# Nanobody mutations against a Bacteroidota RNA-binding S4 domain-containing protein

Target sequence: MRADVYLWAVRLFKTRATAAEALRSGQVSIGGTEIKASRDVKPGEVLVLRRTGYHQHFEITGLPRTRVGPSLVPGLLREVTPPEERERRELWEFAQRASAGYGGLGRPTKKDRRDLNDFME

Starting nanobody, numbered sequentially along the chain: EVQLQESGGGLVQAGGSLRLSCAASGSNFSLLEFGWYRQAPGKQREVVAVIFASGTTKYVDSVKGRFTISRDNAKNTVYLQMNSLKPEDTAVYYCNVEDVLNPDESEWGKGTLVTVSS

Modelled complex:
Amino acid sequence: MRADVYLWAVRLFKTRATAAEALRSGQVSIGGTEIKASRDVKPGEVLVLRRTGYHQHFEITGLPRTRVGPSLVPGLLREVTPPEERERRELWEFAQRASAGYGGLGRPTKKDRRDLNDFME
Amino acid sequence: EVQLQESGGGLVQAGGSLRLSCAASGSNFSLLEFGWYRQAPGKQREVVAVIFASGTTKYVDSVKGRFTISRDNAKNTVYLQMNSLKPEDTAVYYCNVEDVLNPDESEWGKGTLVTVSS
């Protein structure tokens, strides 16, 4: 299964196009090597996603046929992020929530927080 | 899709305590991260406390030592124990949930009012 299809199918990215862009920009690696969108991924491999301020590690535990609903994702993907990276993520995520202004009656989206994060270095 | 129901708000005198509850339904609770937020009249909604999927908790400085966030996975419920309440804690309190693996799964509750009188 192609990496871009897998990343989209397990809901790590909203669209296949955004998954492909993350791969093209070097945000995803296996074994310390950046992978291309066309690389076939296999169960047992560990995807490393570069986030702002930390790296997130996912073990592939299954390959779906198509994009799945959220309830099926735990059977296909297991987060194996090292404790140090998890602690860095949690500290960084809380700092972002504490500094963000959630105005009015609207719902803040995940995208709104990501856009702020991109500007904050 | 996750649906959230807050409860436990009300009127309390300064120095008192309240326990807010947020029942989550319709999802895999073990991958979710929860937060309590509050919005005072005329102010922006602000974070109060977060509980991560790992169980780690974090608090804004103004509530540290007074508020405790916790979760009960068996009941799919998140709590906010609020002790030593002050009039400045008066706000509508909102439960929020986010999916670690799925950014499309982010929801807010409708809020519960907490009024702290002097």

All structures and outcomes below reflect a computational model's reading of the interface, and none was measured in a laboratory.

## Step 1

Phe52Tyr in CDR2 and Glu98Tyr in CDR3 left predicted affinity about the same. Tyr52 still lay against target Glu90 and Glu93 and added hydrogen bonds to their helix. Tyr98 traded salt bridges with target Arg97 and Arg113 for packing against Arg97 and Arg107, so gains and losses may have cancelled. Only improvements were carried forward, and the starting design remained the parent.

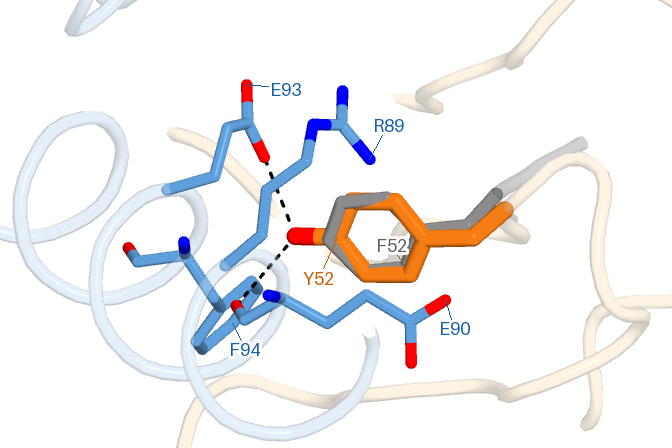
Phe52Tyr near target Glu90 and Glu93, with the old side chain gray, the new one orange and target residues blue. The close-ups each come from a single predicted structure, whose polar contacts are dashed; only those that persist from model to model count as bonds in the text.

## Step 2

Val100Pro and Glu105Asp, both in CDR3, were not expected to alter affinity appreciably. The original residues only grazed the target. The loop lost contacts with target Val73 and Arg11, while binder Glu33 gained a possibly compensating salt bridge to target Arg97.

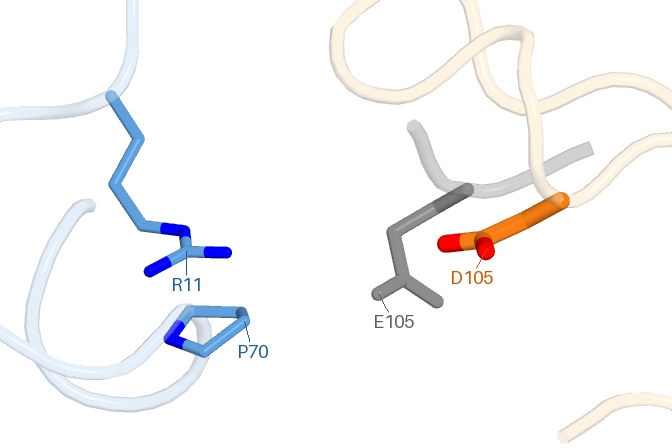
Glu105Asp with target Arg11 and Pro70.

## Step 3

With Pro103Tyr and Asp104Tyr in CDR3, predicted affinity held steady. From previously marginal positions, Tyr103 brushed target Arg11 and Tyr104 rested against Pro70. Extra aromatic surface apparently offered little here.

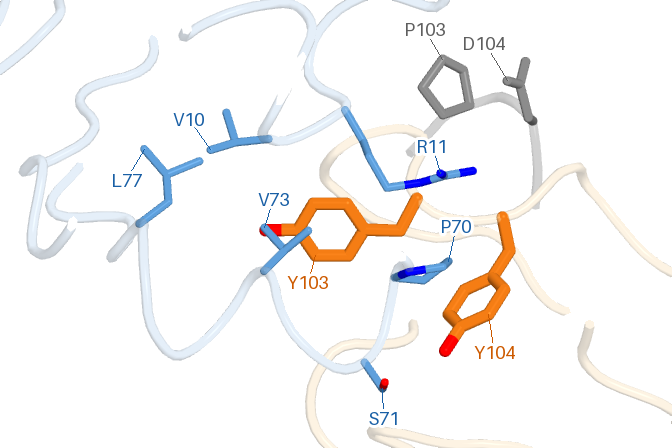
Pro103Tyr and Asp104Tyr near target Arg11 and Pro70, with the old binder overlaid on the new pose.

## Step 4

Ser54Arg and Glu107Asn gave a binder of similar predicted strength. In CDR2, Ser54's hydrogen bond to target Glu90 gave way to packing against Arg86, where repulsion between the two arginines may have offset the new contact. Binder position 107 stayed out of steady contact.

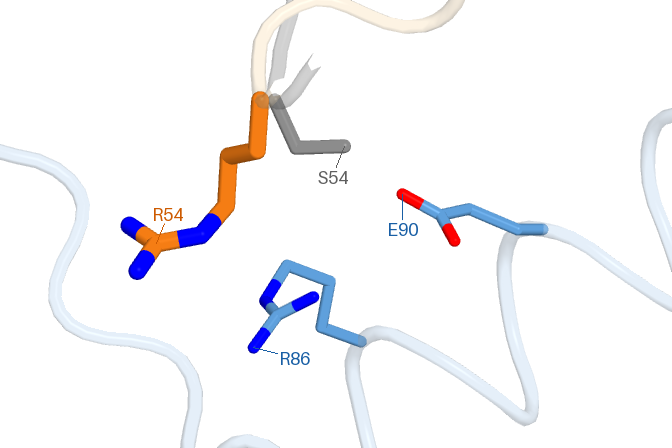
Ser54Arg with target Arg86 and Glu90.

## Step 5

Exchanging two CDR3 acids, Asp104Glu and Glu107Asp, made little difference to predicted affinity. Asp104 had skimmed target Lys14, whereas the longer Glu104 lay against Lys110. Binder Asn102 lost its packing with target Arg11, and position 107 remained unengaged.

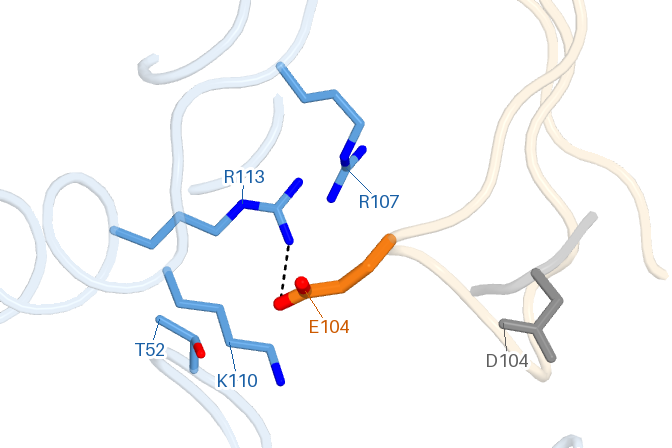
Asp104Glu near target Lys110 and Arg113, with the old binder overlaid on the new pose.

## Step 6

Val50Met, Thr56Asn, Glu98Gln and Leu101Val together were expected to enhance affinity, and this variant became the parent. In CDR2, Met50 preserved packing against target Phe94 and Arg97, and Asn56 preserved the hydrogen bond to Glu90.

The contacts changed more in CDR3. Neutral Gln98 replaced salt bridges to target Arg97 and Arg113 with a hydrogen bond to Arg97, and the smaller Val101 sat against target Leu12 instead of Phe58 and Val73. Binder Tyr37 also gained a hydrogen bond to target Arg97. A better-fitting loop is plausible, but no single mutation can be credited.

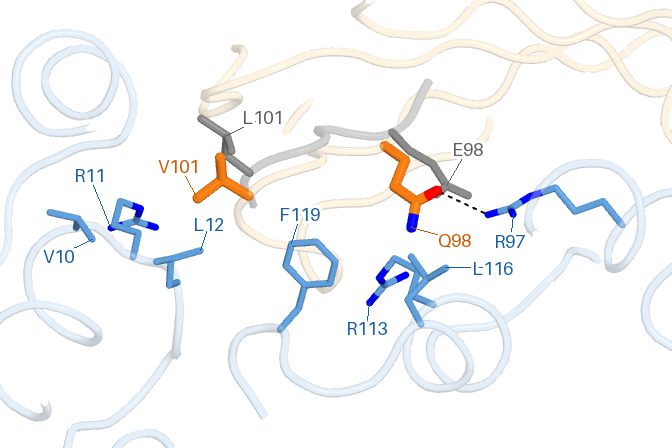
Leu101Val and Glu98Gln with target Leu12, Arg97 and Arg113.

## Step 7

Asn28Asp and Lys58Arg roughly matched the new parent in predicted affinity. The pose shifted, and CDR1 position 28 went from grazing target Pro70 to resting on Pro74. In CDR2, Arg58 lost lysine's contact with target Glu90 but retained Leu91 and Phe94, suggesting that either long side chain can cover this hydrophobic surface.

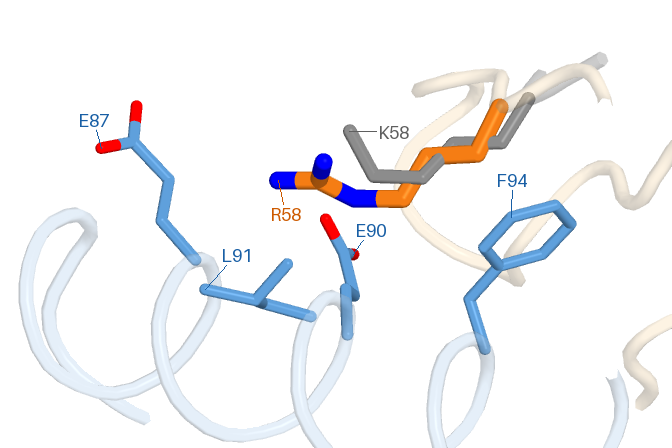
Lys58Arg with target Glu90, Leu91 and Phe94.

## Step 8

Predicted affinity was lower with Asn28Val, Asn56His, Val101Gln and Asn102Asp. His56 maintained the hydrogen bond to target Glu90, and binder positions 28 and 102 stayed peripheral. Gln101 exchanged valine's packing against target Leu12 for glancing contacts. A polar amide may suit that largely hydrophobic patch poorly, although its effect was not isolated.

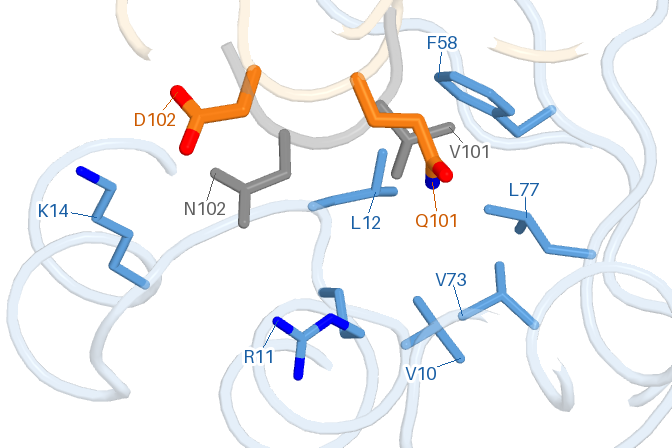
Val101Gln and Asn102Asp with target Leu12, Lys14 and Val73.

## Step 9

Glu105Arg and Ser106Glu in CDR3 had little net effect on predicted affinity. Both positions had been loosely engaged. In a shifted pose, Glu106 formed a salt bridge with target Arg97 and a hydrogen bond with Tyr102. Arg105 reached target Pro70 but brought its positive charge near Arg11, perhaps cancelling the benefit.

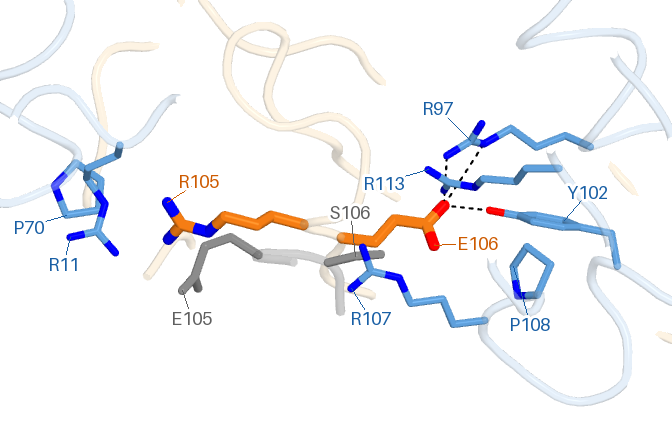
Ser106Glu and Glu105Arg with target Arg11, Pro70, Arg97 and Tyr102.

## Step 10

The variant carrying Glu33Ser and Phe52Tyr was expected to be a much weaker binder. It could not be placed reliably on the target, leaving its contacts unknown. Because Tyr52 had been tolerated in step 1, the likelier cause was removal of the CDR1 salt bridge between binder Glu33 and target Arg89.

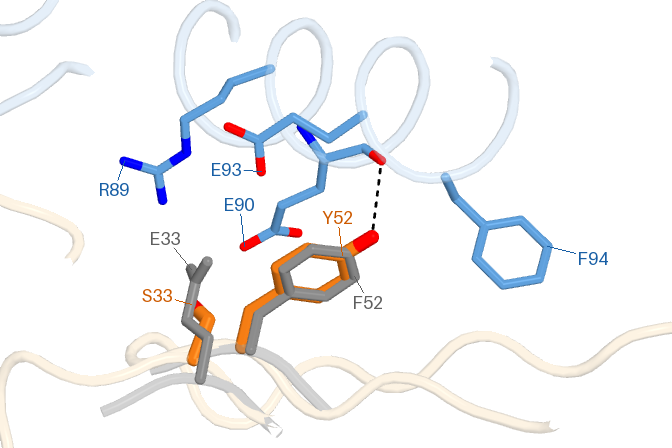
Phe52Tyr and Glu33Ser with target Arg89, Glu90 and Glu93.

## Step 11

After Tyr59Ile and Ser106Asp, predicted affinity was essentially unchanged. Binder position 59 only brushed target Phe94 with either side chain. As the pose moved, Asp106 gained a hydrogen bond to target Tyr102, while binder Lys58 lost its packing against target Leu91.

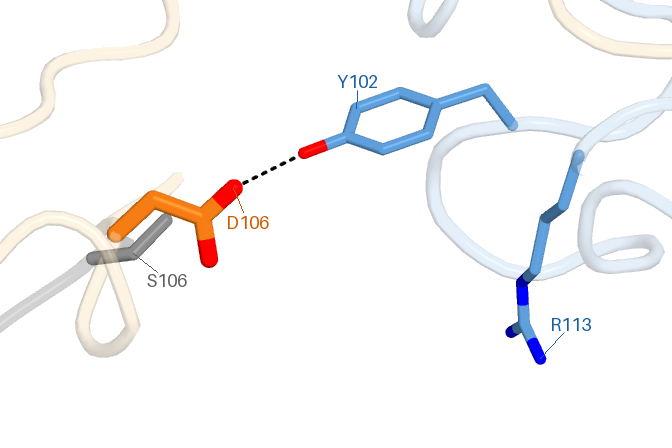
Ser106Asp with target Tyr102 and Arg113.

## Step 12

Ser30Asp, Ser54Val, Asp104Asn and Ser106Pro were together expected to leave affinity near the parent's. In an altered pose, binder position 30 let go of target Val73, and position 104 of Lys14 and Arg113. Val54 swapped a hydrogen bond to target Glu90 for packing against Arg86, and Pro106 made no lasting contact. The lost interactions therefore appeared dispensable in this combination.

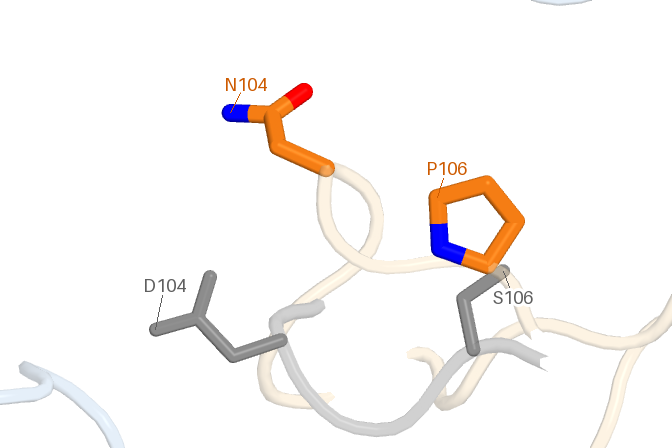
Asp104Asn and Ser106Pro, with the old binder overlaid on the new pose and no target residue close enough to draw.

## Step 13

Predicted affinity fell sharply with Glu33Tyr, Val100Ala, Val101His and Asp104Gly. No dependable binding geometry emerged. The mutations removed the acid paired with target Arg89, the valine against Leu12 and the aspartate against Lys14. The first loss echoed step 10, though the CDR3 changes may have contributed.

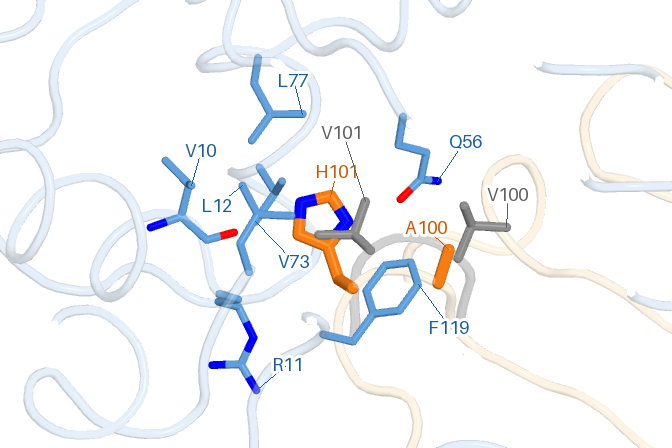
Val101His and Val100Ala near target Leu12 and Gln56, with the variant overlaid on the parent's pose.

## Step 14

Phe52Asp with Asn102Leu was expected to reduce affinity greatly. The modelled complex was too uncertain to interpret. In the parent, Phe52 lay against target Glu90 and Glu93, whereas Asn102 hardly reached Arg11. Replacing the ring with an acid probably both cost packing and introduced repulsion, although Leu102 cannot be excluded as a cause.

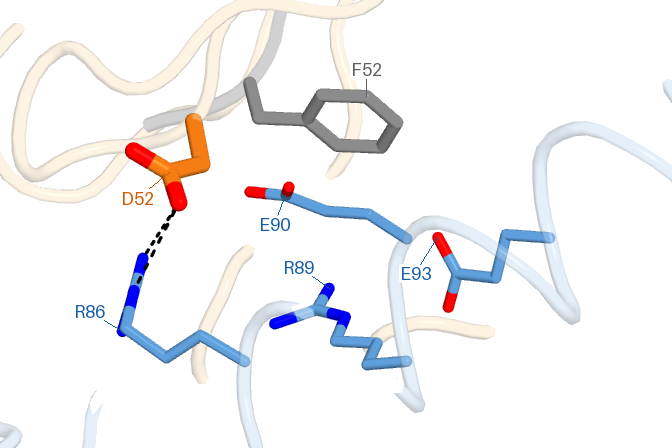
Phe52Asp with target Arg89, Glu90 and Glu93.

## Step 15

Leu31Ser, Glu33Tyr, Tyr59Asn and Val101Gly gave a far lower predicted affinity. The variant had no trustworthy placement. Binder Leu31 and Tyr59 had made little contact in the parent, so suspicion fell on losing the charge opposite target Arg89 and the side chain against target Leu12.

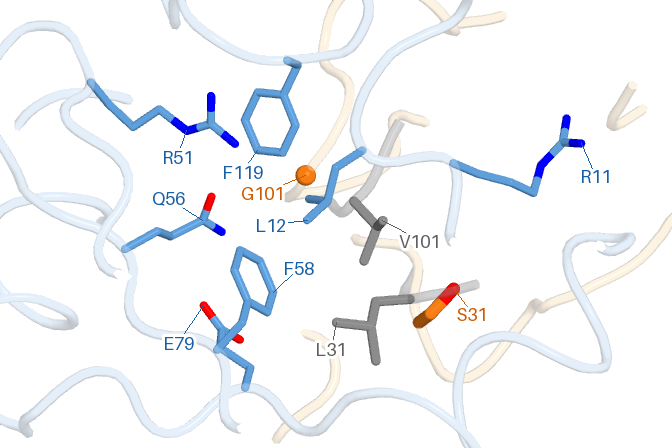
Val101Gly and Leu31Ser with target Leu12 and Phe58, the variant overlaid on the parent's pose.

## Step 16

Met50Val and Ser106Thr scarcely moved predicted affinity. The restored valine covered target Phe94 and Arg97 as methionine had, and Thr106 made a backbone hydrogen bond with target Arg107. Binder Tyr37 lost its hydrogen bond to target Arg97, suggesting that neither this bond nor Met50 was essential to the gain in step 6.

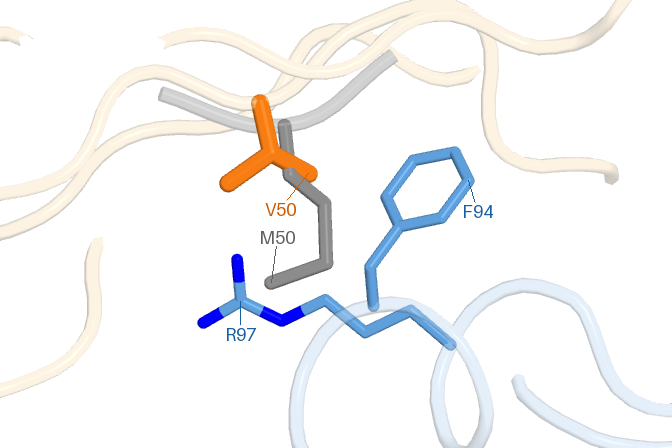
Met50Val with target Phe94 and Arg97.

## Step 17

A weaker binder was predicted from Asp104Asn and Glu107Pro. The pose shifted, and position 104 lost its packing against target Lys14 and its backbone hydrogen bond with Arg113, although Val101 gained contact with target Val73. Since Asn104 had been tolerated in step 12, those losses alone explain little. Pro107 made no steady contact but may have constrained the CDR3 backbone unfavorably.

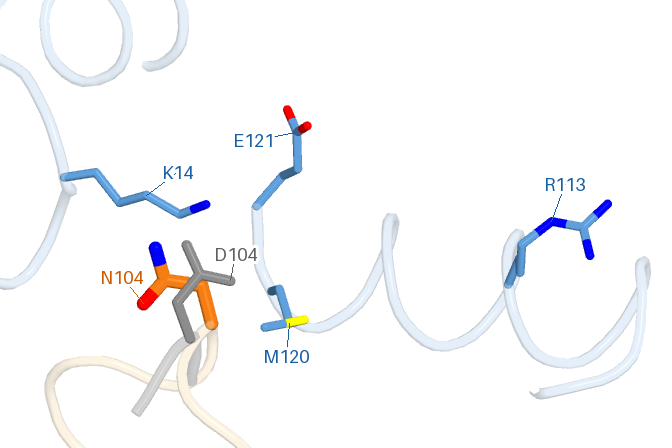
Asp104Asn with target Lys14 and Arg113.

## Step 18

Predicted affinity was much higher with Glu33Asp and Asp99Ser, and both were carried into the parent. Asp33 held the salt bridge to target Arg89 with a shorter side chain, while binder position 99 had no steady contact before or after. The pose shifted, adding a hydrogen bond from binder Gln98 to target Glu93 and a salt bridge from binder Glu105 to target Arg67. Shortening one acid, removing the other, or both may have let the loops settle better.

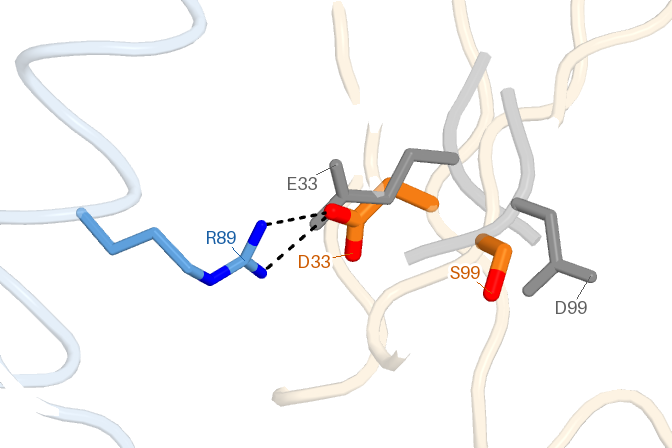
Glu33Asp and Asp99Ser with target Arg89.

## Step 19

Asn28Asp and Ser106Asn were expected to make a stronger binder and were kept. Binder position 28 rested on target Pro74 both before and after, and position 106 remained unengaged, so the contacts do not explain the gain. Asp28 had brought no benefit in step 7, with a different parent and companion mutation.

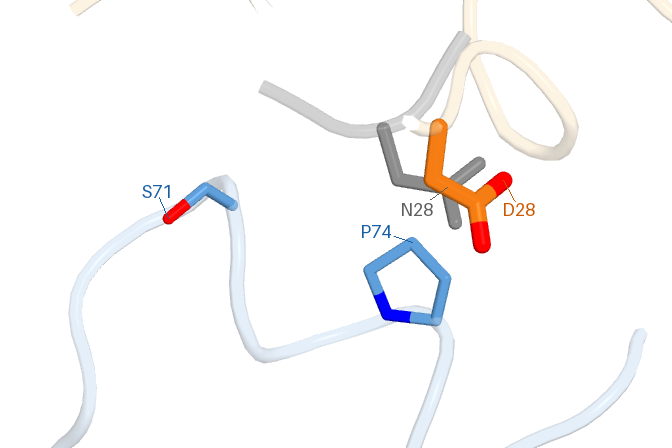
Asn28Asp with target Ser71 and Pro74.

## The resulting design

The best design came from step 19, with a predicted affinity far above the start's. It carried Asn28Asp, Glu33Asp, Val50Met, Thr56Asn, Glu98Gln, Asp99Ser, Leu101Val and Ser106Asn.

Final sequence: EVQLQESGGGLVQAGGSLRLSCAASGSDFSLLDFGWYRQAPGKQREVVAMIFASGNTKYVDSVKGRFTISRDNAKNTVYLQMNSLKPEDTAVYYCNVQSVVNPDENEWGKGTLVTVSS

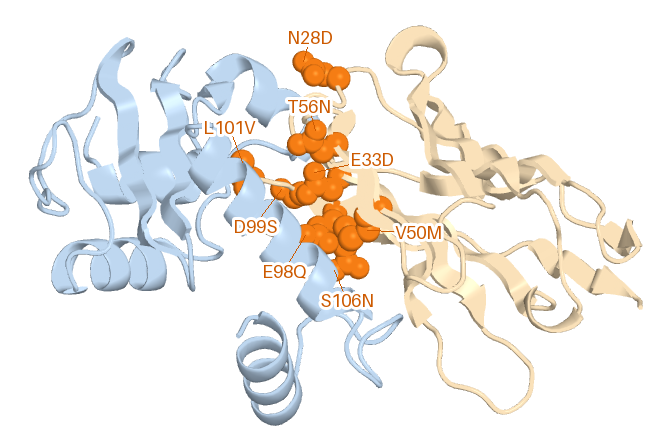
The final complex, with the target pale blue, the binder pale orange and side chains that differ from the start as orange spheres.

## What this target wants from a binder

The predictions favored a binder that covers the target's helical face from Arg89 to Ala98. An acid at binder position 33 paired with target Arg89, and the best design used aspartate. An aromatic ring at 52 lay against target Glu90, which also accepted hydrogen bonds from binder Ser54 and Asn56. Binder Val47, valine or methionine at 50, and a long side chain at 58 covered target Phe94.

In CDR3, the favored design had Gln98 hydrogen-bonding to target Glu93 and Arg97, and a compact hydrophobic residue at 101 against target Leu12 and Phe58. Extra contacts from binder positions 103 to 106 generally brought little.

The predictions argued against removing the charge at binder position 33, placing an acid at 52, putting polar residues or glycine at 101, and introducing proline at 107. Each of these cautions is inferred from mutations made in combination.